The target is bacterial cystathionine beta-lyase.

Target sequence: MEESIRQTTRLIFSESPTNPYNRVLDLEKVAAIGRRHRVKTIIDSTFATPINQRPIEFGVDLVIHSATKYLGGHNDLLAGVVCGSRDLISGIRDLQGITGAVVDPFAAYLLIRGLKTLALRVERQNANATRIAEFLARHPKVERVHYPGLPTHPEHEVAKRQMKGFGGVVSFEVRGDLATASRVVDACKIPRIAPSLGGVESLIEQPALMSFYELTTEERLQIGIRDNLIRYSVGIEDADDLIADLAQALDQA

Starting binder sequence: DSFRYWVFDVEENDDGSLKVTATLYSDDGSVDSYDDSDDDEQVLLAIALALAIFLMEHRGLFF

Computed backbone of the complex, before any changes:
Amino acid sequence: MEESIRQTTRLIFSESPTNPYNRVLDLEKVAAIGRRHRVKTIIDSTFATPINQRPIEFGVDLVIHSATKYLGGHNDLLAGVVCGSRDLISGIRDLQGITGAVVDPFAAYLLIRGLKTLALRVERQNANATRIAEFLARHPKVERVHYPGLPTHPEHEVAKRQMKGFGGVVSFEVRGDLATASRVVDACKIPRIAPSLGGVESLIEQPALMSFYELTTEERLQIGIRDNLIRYSVGIEDADDLIADLAQALDQA
Amino acid sequence: DSFRYWVFDVEENDDGSLKVTATLYSDDGSVDSYDDSDDDEQVLLAIALALAIFLMEHRGLFF
Repeated sequence: MEESIRQTTRLIFSESPTNPYNRVLDLEKVAAIGRRHRVKTIIDSTFATPINQRPIEFGVDLVIHSATKYLGGHNDLLAGVVCGSRDLISGIRDLQGITGAVVDPFAAYLLIRGLKTLALRVERQNANATRIAEFLARHPKVERVHYPGLPTHPEHEVAKRQMKGFGGVVSFEVRGDLATASRVVDACKIPRIAPSLGGVESLIEQPALMSFYELTTEERLQIGIRDNLIRYSVGIEDADDLIADLAQALDQA
Repeated sequence: DSFRYWVFDVEENDDGSLKVTATLYSDDGSVDSYDDSDDDEQVLLAIALALAIFLMEHRGLFF
């Protein structure tokens, strides 16, 4: 990251946790790089939500969220949110006024309504996702689990230090091929199959077939998307029911 | 499975116009060769933010 900065550089933009593998940036290091080089830093924090992490607290200049996901929480709006200092936000608002870009008033209403329950929904989703990740990590048909709350996660120590909860997204690799992953996904009865995430209903997808469908096999492998990968957006359902459903679905693998 | 990040450079051309260069890197500093369609919308937003930051710091335009 630091080696890519030039005298003309004004902005660095990244995401944490990442889609679909839940990689976690050390936000203190990112902010320190920005300060050393007088470069503004932006983090897409959609997977974490403001409940689990506030990148501003680590010295990041701007935070963005897809409000469509956790902030809205009900699969019923399209919006983005930018958070930062008053001066930076004032400059963004002035540019927005010139271009005429505004959010739909009804989407804004739904967002305000969704935010009233954000903490309750995310706390439940954190708890459910932790239990599901632990179950999957012990399952003989699961090759690997990608969840920041697991000690085996490559950035687990960063996540423990910088996050209050580890989020509602659990990605995992089944032992097998694309067809094996499809049998598991198709056998699930509680989650719907969809490329979205962050709602109160559990959603499940195969990134190779949905989110990354437009890429060639070579392009997917270049960014490390394996055919046996499943992404589970954990909702607020009963954790025992979610685990029992996954258990019976994994029997179909 | 590597981290990906965008670096935005802003330069002034000889005629006073602004050039924004958006470069996608992997965590080893190599340039990534492709993108998905959802990133295009986020990249356009980040281009606008880089221009706004430059204008706030170096010119009185719009501020």

All structures and binding effects described here were predicted computationally, and none was measured in the laboratory.

## Variant 1: D1A and D9Y

The backbone of binder Asp1 hydrogen-bonded to target Arg23, while Asp9, on the binder's first strand, formed a salt bridge with target Arg6 and hydrogen bonds with Thr8 and Thr9. Predicted affinity fell, and the starting sequence remained the parent. The variant could not be placed reliably on the target. Losing the polar contacts of Asp9 was a plausible cause, although D1A may have contributed.

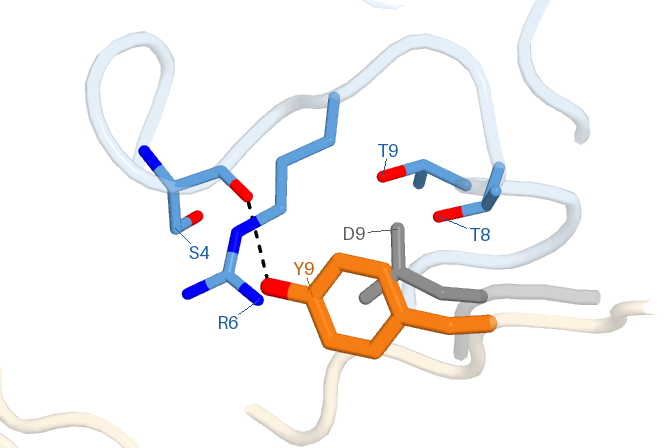
D9Y near target Arg6, Thr8 and Thr9, with the old side chain gray, the new one orange and target residues blue. Only one of the repeated predictions is pictured each time, with dashes for its possible hydrogen bonds; the text counts only contacts that most of the models share.

## Variant 2: Y5W and L49I

On the binder's first strand, Tyr5 lay against target Met1 and Ser4 and hydrogen-bonded to both; on its helix, Leu49 touched target Ile92. Predicted binding was stronger, and both replacements entered the parent sequence. Trp5 kept a hydrogen bond to Ser4 and additionally reached target Ile12, while Ile49 added target Leu11. Broader hydrophobic contact probably helped, but the binder also shifted, and neither replacement could be credited alone.

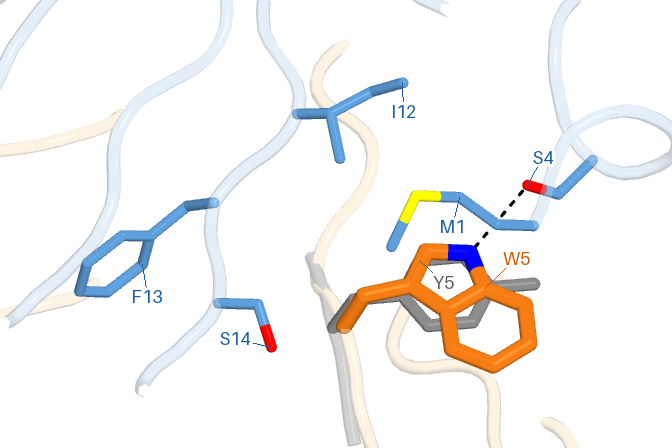
Y5W with target Met1, Ser4 and Ile12.

## Variant 3: D32E

Asp32, on the binder's third strand, had no lasting contact with the target. The calculation favored the replacement, and it was carried forward. Glu32 also stayed clear of the target, though binder Ala52 and Met56 gained contacts with target Ile92 and Leu88, respectively. Any effect was presumably indirect.

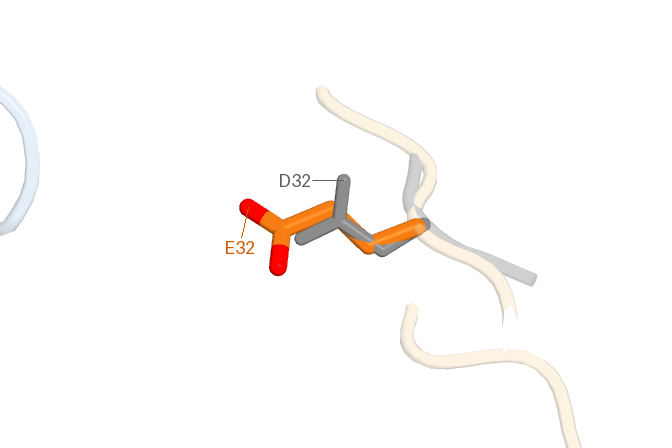
D32E, with no target residue close enough to be drawn.

## Variant 4: W6L and I53T

Binder Trp6 paired its backbone with target Phe13 and rested against that residue, while Ile53 on the helix touched target Arg10 and Lys40. Predicted affinity decreased, so the parent sequence stayed. Leu6 preserved the pairing and the Phe13 contact, but Thr53 touched only Lys40. Both new side chains offered less nonpolar surface, which may explain the loss.

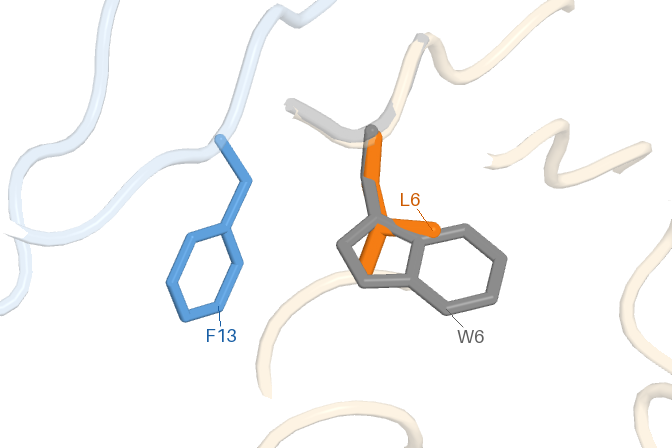
W6L beside target Phe13.

## Variant 5: Y25R and L45M

Tyr25, on the binder's second strand, touched target Ser4 and hydrogen-bonded to Arg6; the helix residue Leu45 lay against target Ile64. This pair was predicted to impair binding and was dropped. Arg25 kept the Ser4 contact without the hydrogen bond, and Met45 only grazed Ile64. Either loss could have mattered, as could a positive charge near target Arg6.

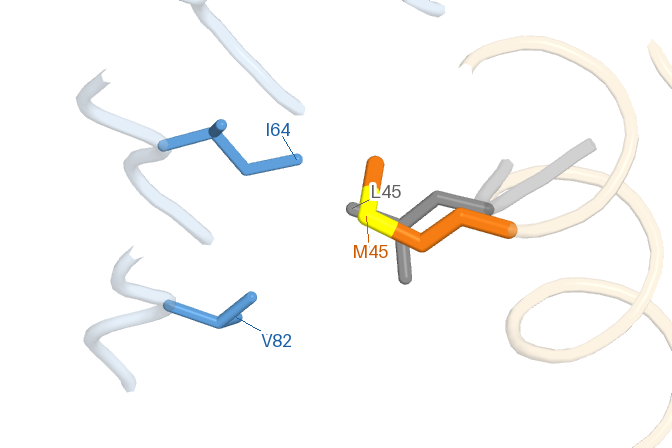
L45M near target Ile64 and Val82.

## Variant 6: I49T

Binder Ile49 sat against target Leu11 and Ile92. With threonine there, predicted binding was weaker, and isoleucine was retained. Thr49 reached the same residues, but binder Ala52 lost touch with Ile92. A smaller side chain bearing a hydroxyl probably suited this hydrophobic patch less well.

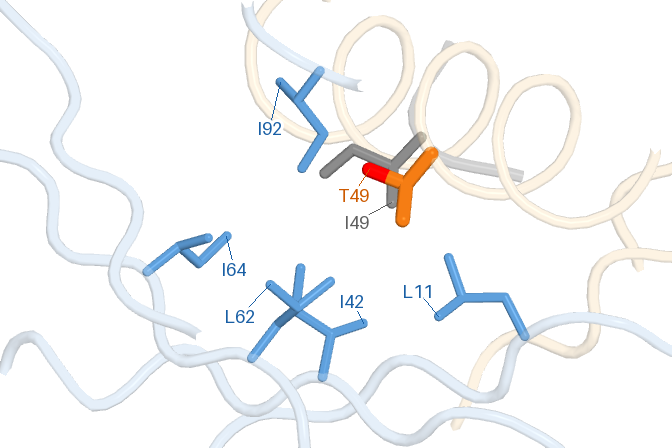
I49T among target Leu11, Ile42, Ile64 and Ile92.

## Variant 7: F8L and F63I

Binder Phe8 made backbone hydrogen bonds with target Arg10 and Leu11 and touched Leu11 and Phe13. The binder's terminal Phe63 only brushed target Asp87 and Ser90. Predicted affinity was essentially unchanged, and the parent sequence was kept. Leu8 lost Phe13 but preserved the backbone bonds and the Leu11 contact, while Ile63 had no lasting partner. Neither aromatic ring appeared essential.

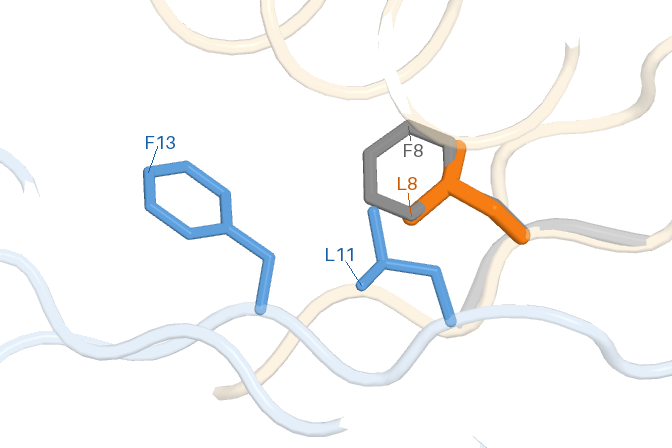
F8L with target Leu11 and Phe13.

## Variant 8: A46M and H58N

In the binder's helix, Ala46 scarcely reached target Leu11 and Phe13, and His58 hydrogen-bonded to target Arg10. Predicted affinity rose, making this the new parent sequence. Met46 settled against target Leu11, Phe13 and Ile42, whereas Asn58 made no persistent contact. The long, flexible methionine likely filled hydrophobic space that alanine had left open, although it was not tested alone.

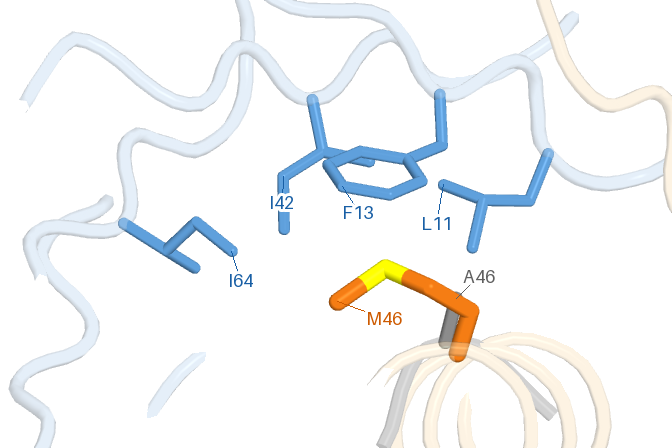
A46M facing target Leu11, Phe13 and Ile42.

## Variant 9: R4K and M46A

Binder Arg4 made a backbone hydrogen bond to target Ser14, and Met46 covered target Leu11, Phe13 and Ile42. The variant was disfavored by the calculation and set aside. Lys4 kept the backbone bond, while Ala46 lost Ile42 and had only marginal contact with the other two. This supported the value of methionine, with R4K still a possible contributor.

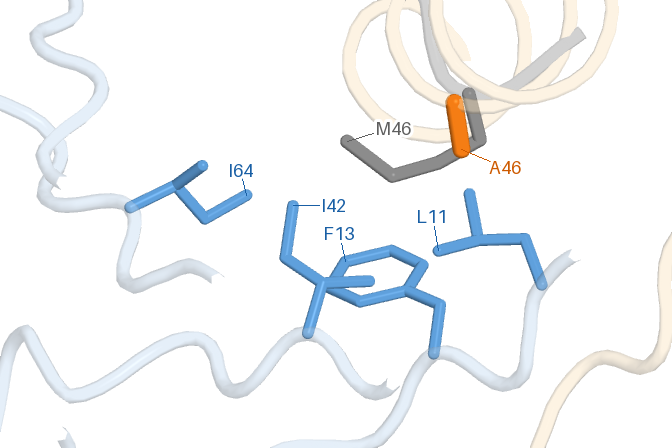
M46A facing target Leu11, Phe13 and Ile42.

## Variant 10: D9V

In the parent sequence, Asp9 lay against target Thr8 and Thr9, hydrogen-bonding to both and to the Thr9 backbone. Predicted affinity fell sharply, and aspartate stayed. No reliable binding arrangement emerged, just as in the variant carrying Tyr9. Valine's side chain cannot form hydrogen bonds, and this single replacement suggested that the carboxylate helped anchor the binder's strand.

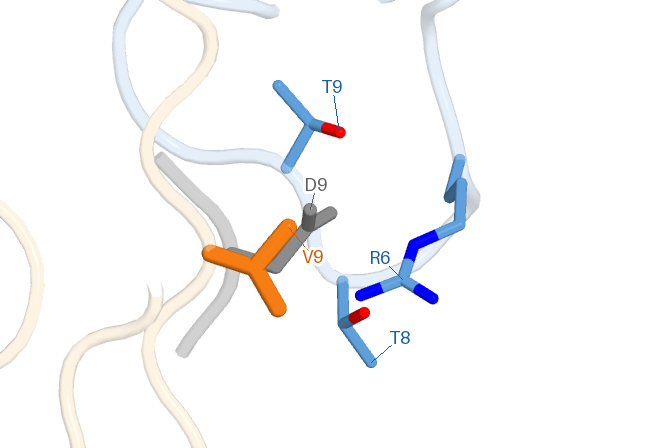
D9V near target Arg6, Thr8 and Thr9.

## Variant 11: F54Y

Phe54, on the binder's helix, made only glancing contact with target Arg10. Predicted binding stayed about level, so the replacement was not adopted. Tyr54 lay more fully against Arg10, and binder Phe63 picked up target Ile98, but these contacts apparently added little.

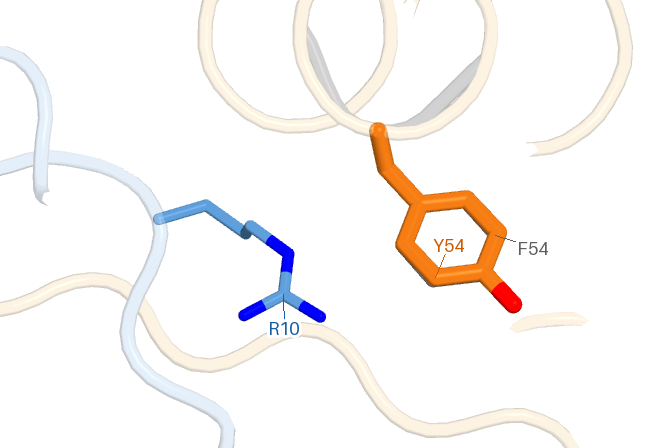
F54Y beside target Arg10.

## Variant 12: K19S, D27E and A48D

Binder Lys19, on the second strand, and Asp27, in a loop, had no lasting target contacts; Ala48 on the helix just brushed target Leu95. Together the replacements were predicted to improve binding, and all three were carried forward. Glu27 formed a salt bridge with target Arg23, Ser19 remained away from the target, and Asp48 still only skimmed Leu95. Glutamate's extra reach was the most evident explanation, though it was not isolated.

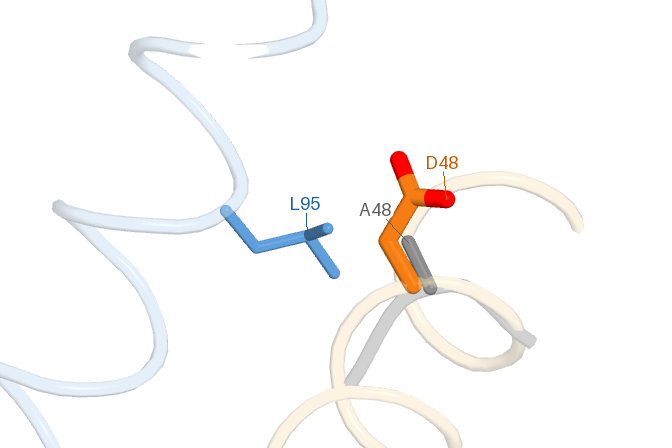
A48D near target Leu95.

## Variant 13: W5F and Y25A

Binder Trp5 touched target Met1, Ser4 and Ile12 and hydrogen-bonded to Ser4, which binder Tyr25 also contacted. Predicted binding was much weaker, and both original residues were retained. Phe5 lay against target Met1, Ile12, Ser14 and Leu25 without the hydrogen bond, and Ala25 hardly reached Ser4. The salt bridge from binder Glu27 to target Arg23 also disappeared. Loosening both contacts with Ser4 may have unsettled this end of the interface.

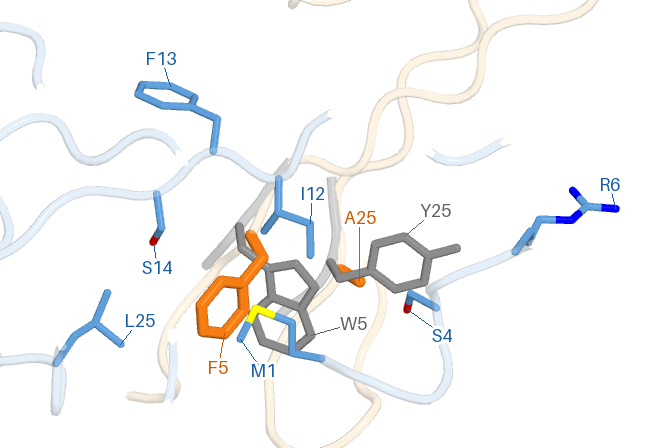
W5F and Y25A with target Met1, Ser4, Ile12, Ser14 and Leu25.

## Variant 14: Q42K

Gln42, on the binder's helix, rested on target Phe13 and hydrogen-bonded to Asp44. The calculation showed no clear preference, leaving the parent sequence in place. Lys42 kept the Phe13 contact and formed a salt bridge with Asp44. The cost of removing water from the charges may have offset their attraction.

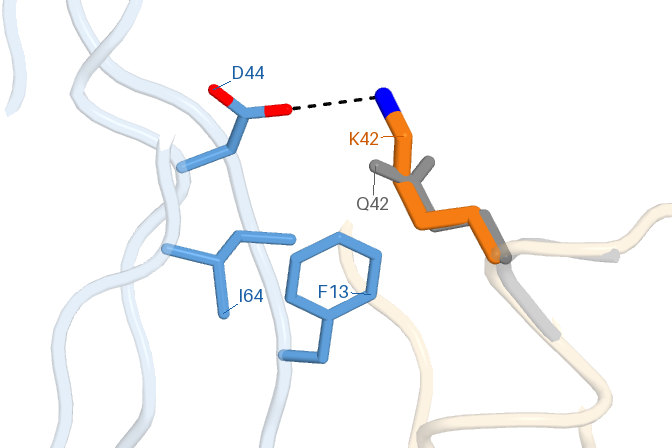
Q42K with target Phe13 and Asp44.

## Variant 15: F8L, E11R and D48T

Binder Phe8 paired with the backbone of target Arg10 and Leu11, Glu11 touched target Thr8, and Asp48 grazed target Leu95. Predicted affinity decreased, and none of the replacements was kept. Leu8 preserved the pairing and Thr48 sat closer against Leu95, but Arg11 brought a positive charge near target Arg6. Hydrogen bonds to target Ser14 and Asp44 were lost elsewhere. Since F8L had been tolerated in an earlier pair, charge repulsion was the leading suspect.

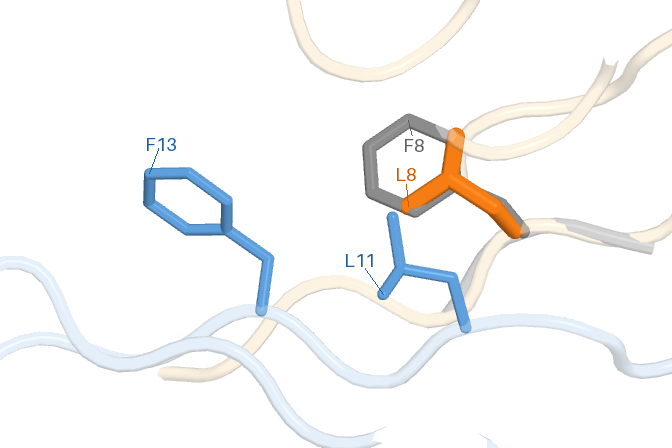
F8L with target Leu11 and Phe13.

## Variant 16: R4M and R59A

Binder Arg4 hydrogen-bonded through its backbone to target Ser14, while Arg59 on the helix had no persistent target contact. The replacements were predicted to impair binding and were discarded. Met4 kept the backbone bond and Ala59 gained no partner, so the contacts did not explain the result.

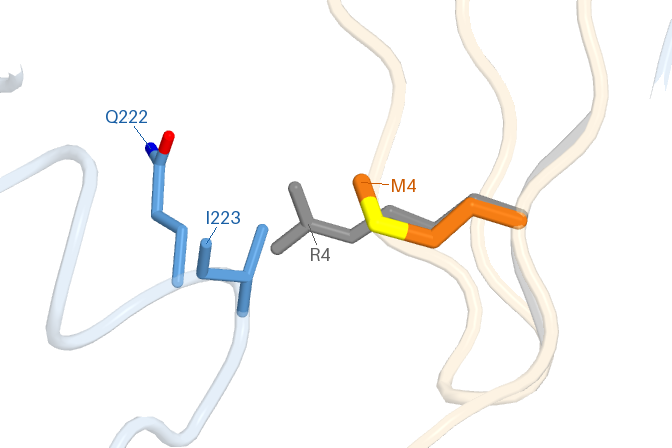
R4M near target Gln222 and Ile223.

## Variant 17: F3L, R4K and Y25N

Binder Phe3, in the opening loop, nestled among target Thr18, Arg23, Val24, Leu25 and Glu155. Binder Arg4 made its backbone bond to target Ser14, and Tyr25 touched target Ser4. Predicted affinity held roughly steady, and the parent sequence was retained. Leu3 reached only Arg23 and Leu25, Lys4 kept the backbone bond, and Asn25 had little contact with Ser4. This tolerance hinted that M46A and W5F had mattered more than their partners in the earlier pairs.

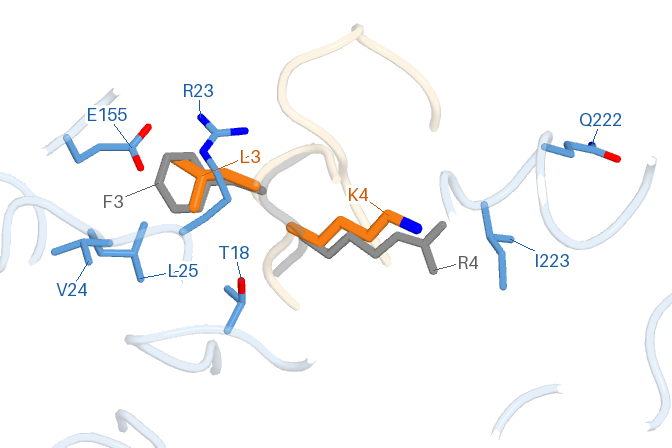
F3L and R4K with target Thr18, Arg23, Val24, Leu25, Glu155, Gln222 and Ile223.

## The resulting design

Variant 12 was the best overall, carrying Y5W, K19S, D27E, D32E, A46M, A48D, L49I and H58N. Its predicted binding was far stronger than that of the starting design, and its interface was modelled with confidence.

Final binder sequence: DSFRWWVFDVEENDDGSLSVTATLYSEDGSVESYDDSDDDEQVLLMIDIALAIFLMENRGLFF

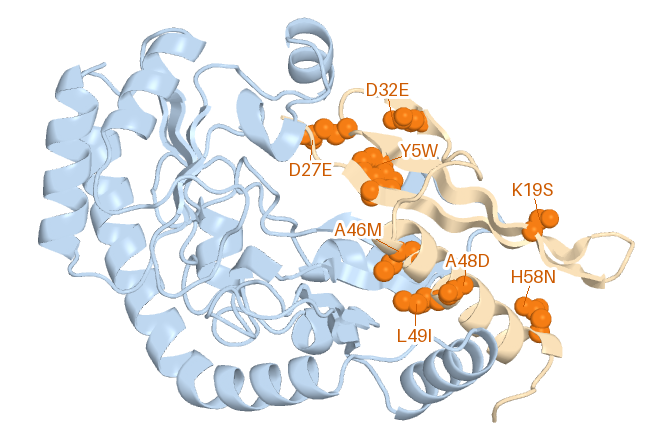
The final complex, with the target pale blue, the binder pale orange and side chains that differ from the start as orange spheres.

## What the predictions favored

The modelled interface rested on the binder's first strand, whose residues 4, 6, 8 and 10 made backbone hydrogen bonds along target Thr8 to Ser14. The predictions favored aspartate at binder position 9, against target Thr8 and Thr9, and tryptophan at position 5, where it combined hydrophobic contact with a hydrogen bond to target Ser4. On the helix, they favored substantial nonpolar side chains: Met46 against target Leu11, Phe13 and Ile42, and Ile49 against Leu11 and Ile92. Binder Glu27, within reach of target Arg23, also belonged to a favored combination.

Binder positions 3, 8, 42, 54 and 63 appeared to tolerate the alternatives tried. The clearest things to avoid, according to the predictions, were valine in place of Asp9 and threonine in place of Ile49. Evidence from combined replacements also argued against shrinking binder residues 5, 6, 46 or 53, and against placing arginine at 11 or 25, near target Arg6.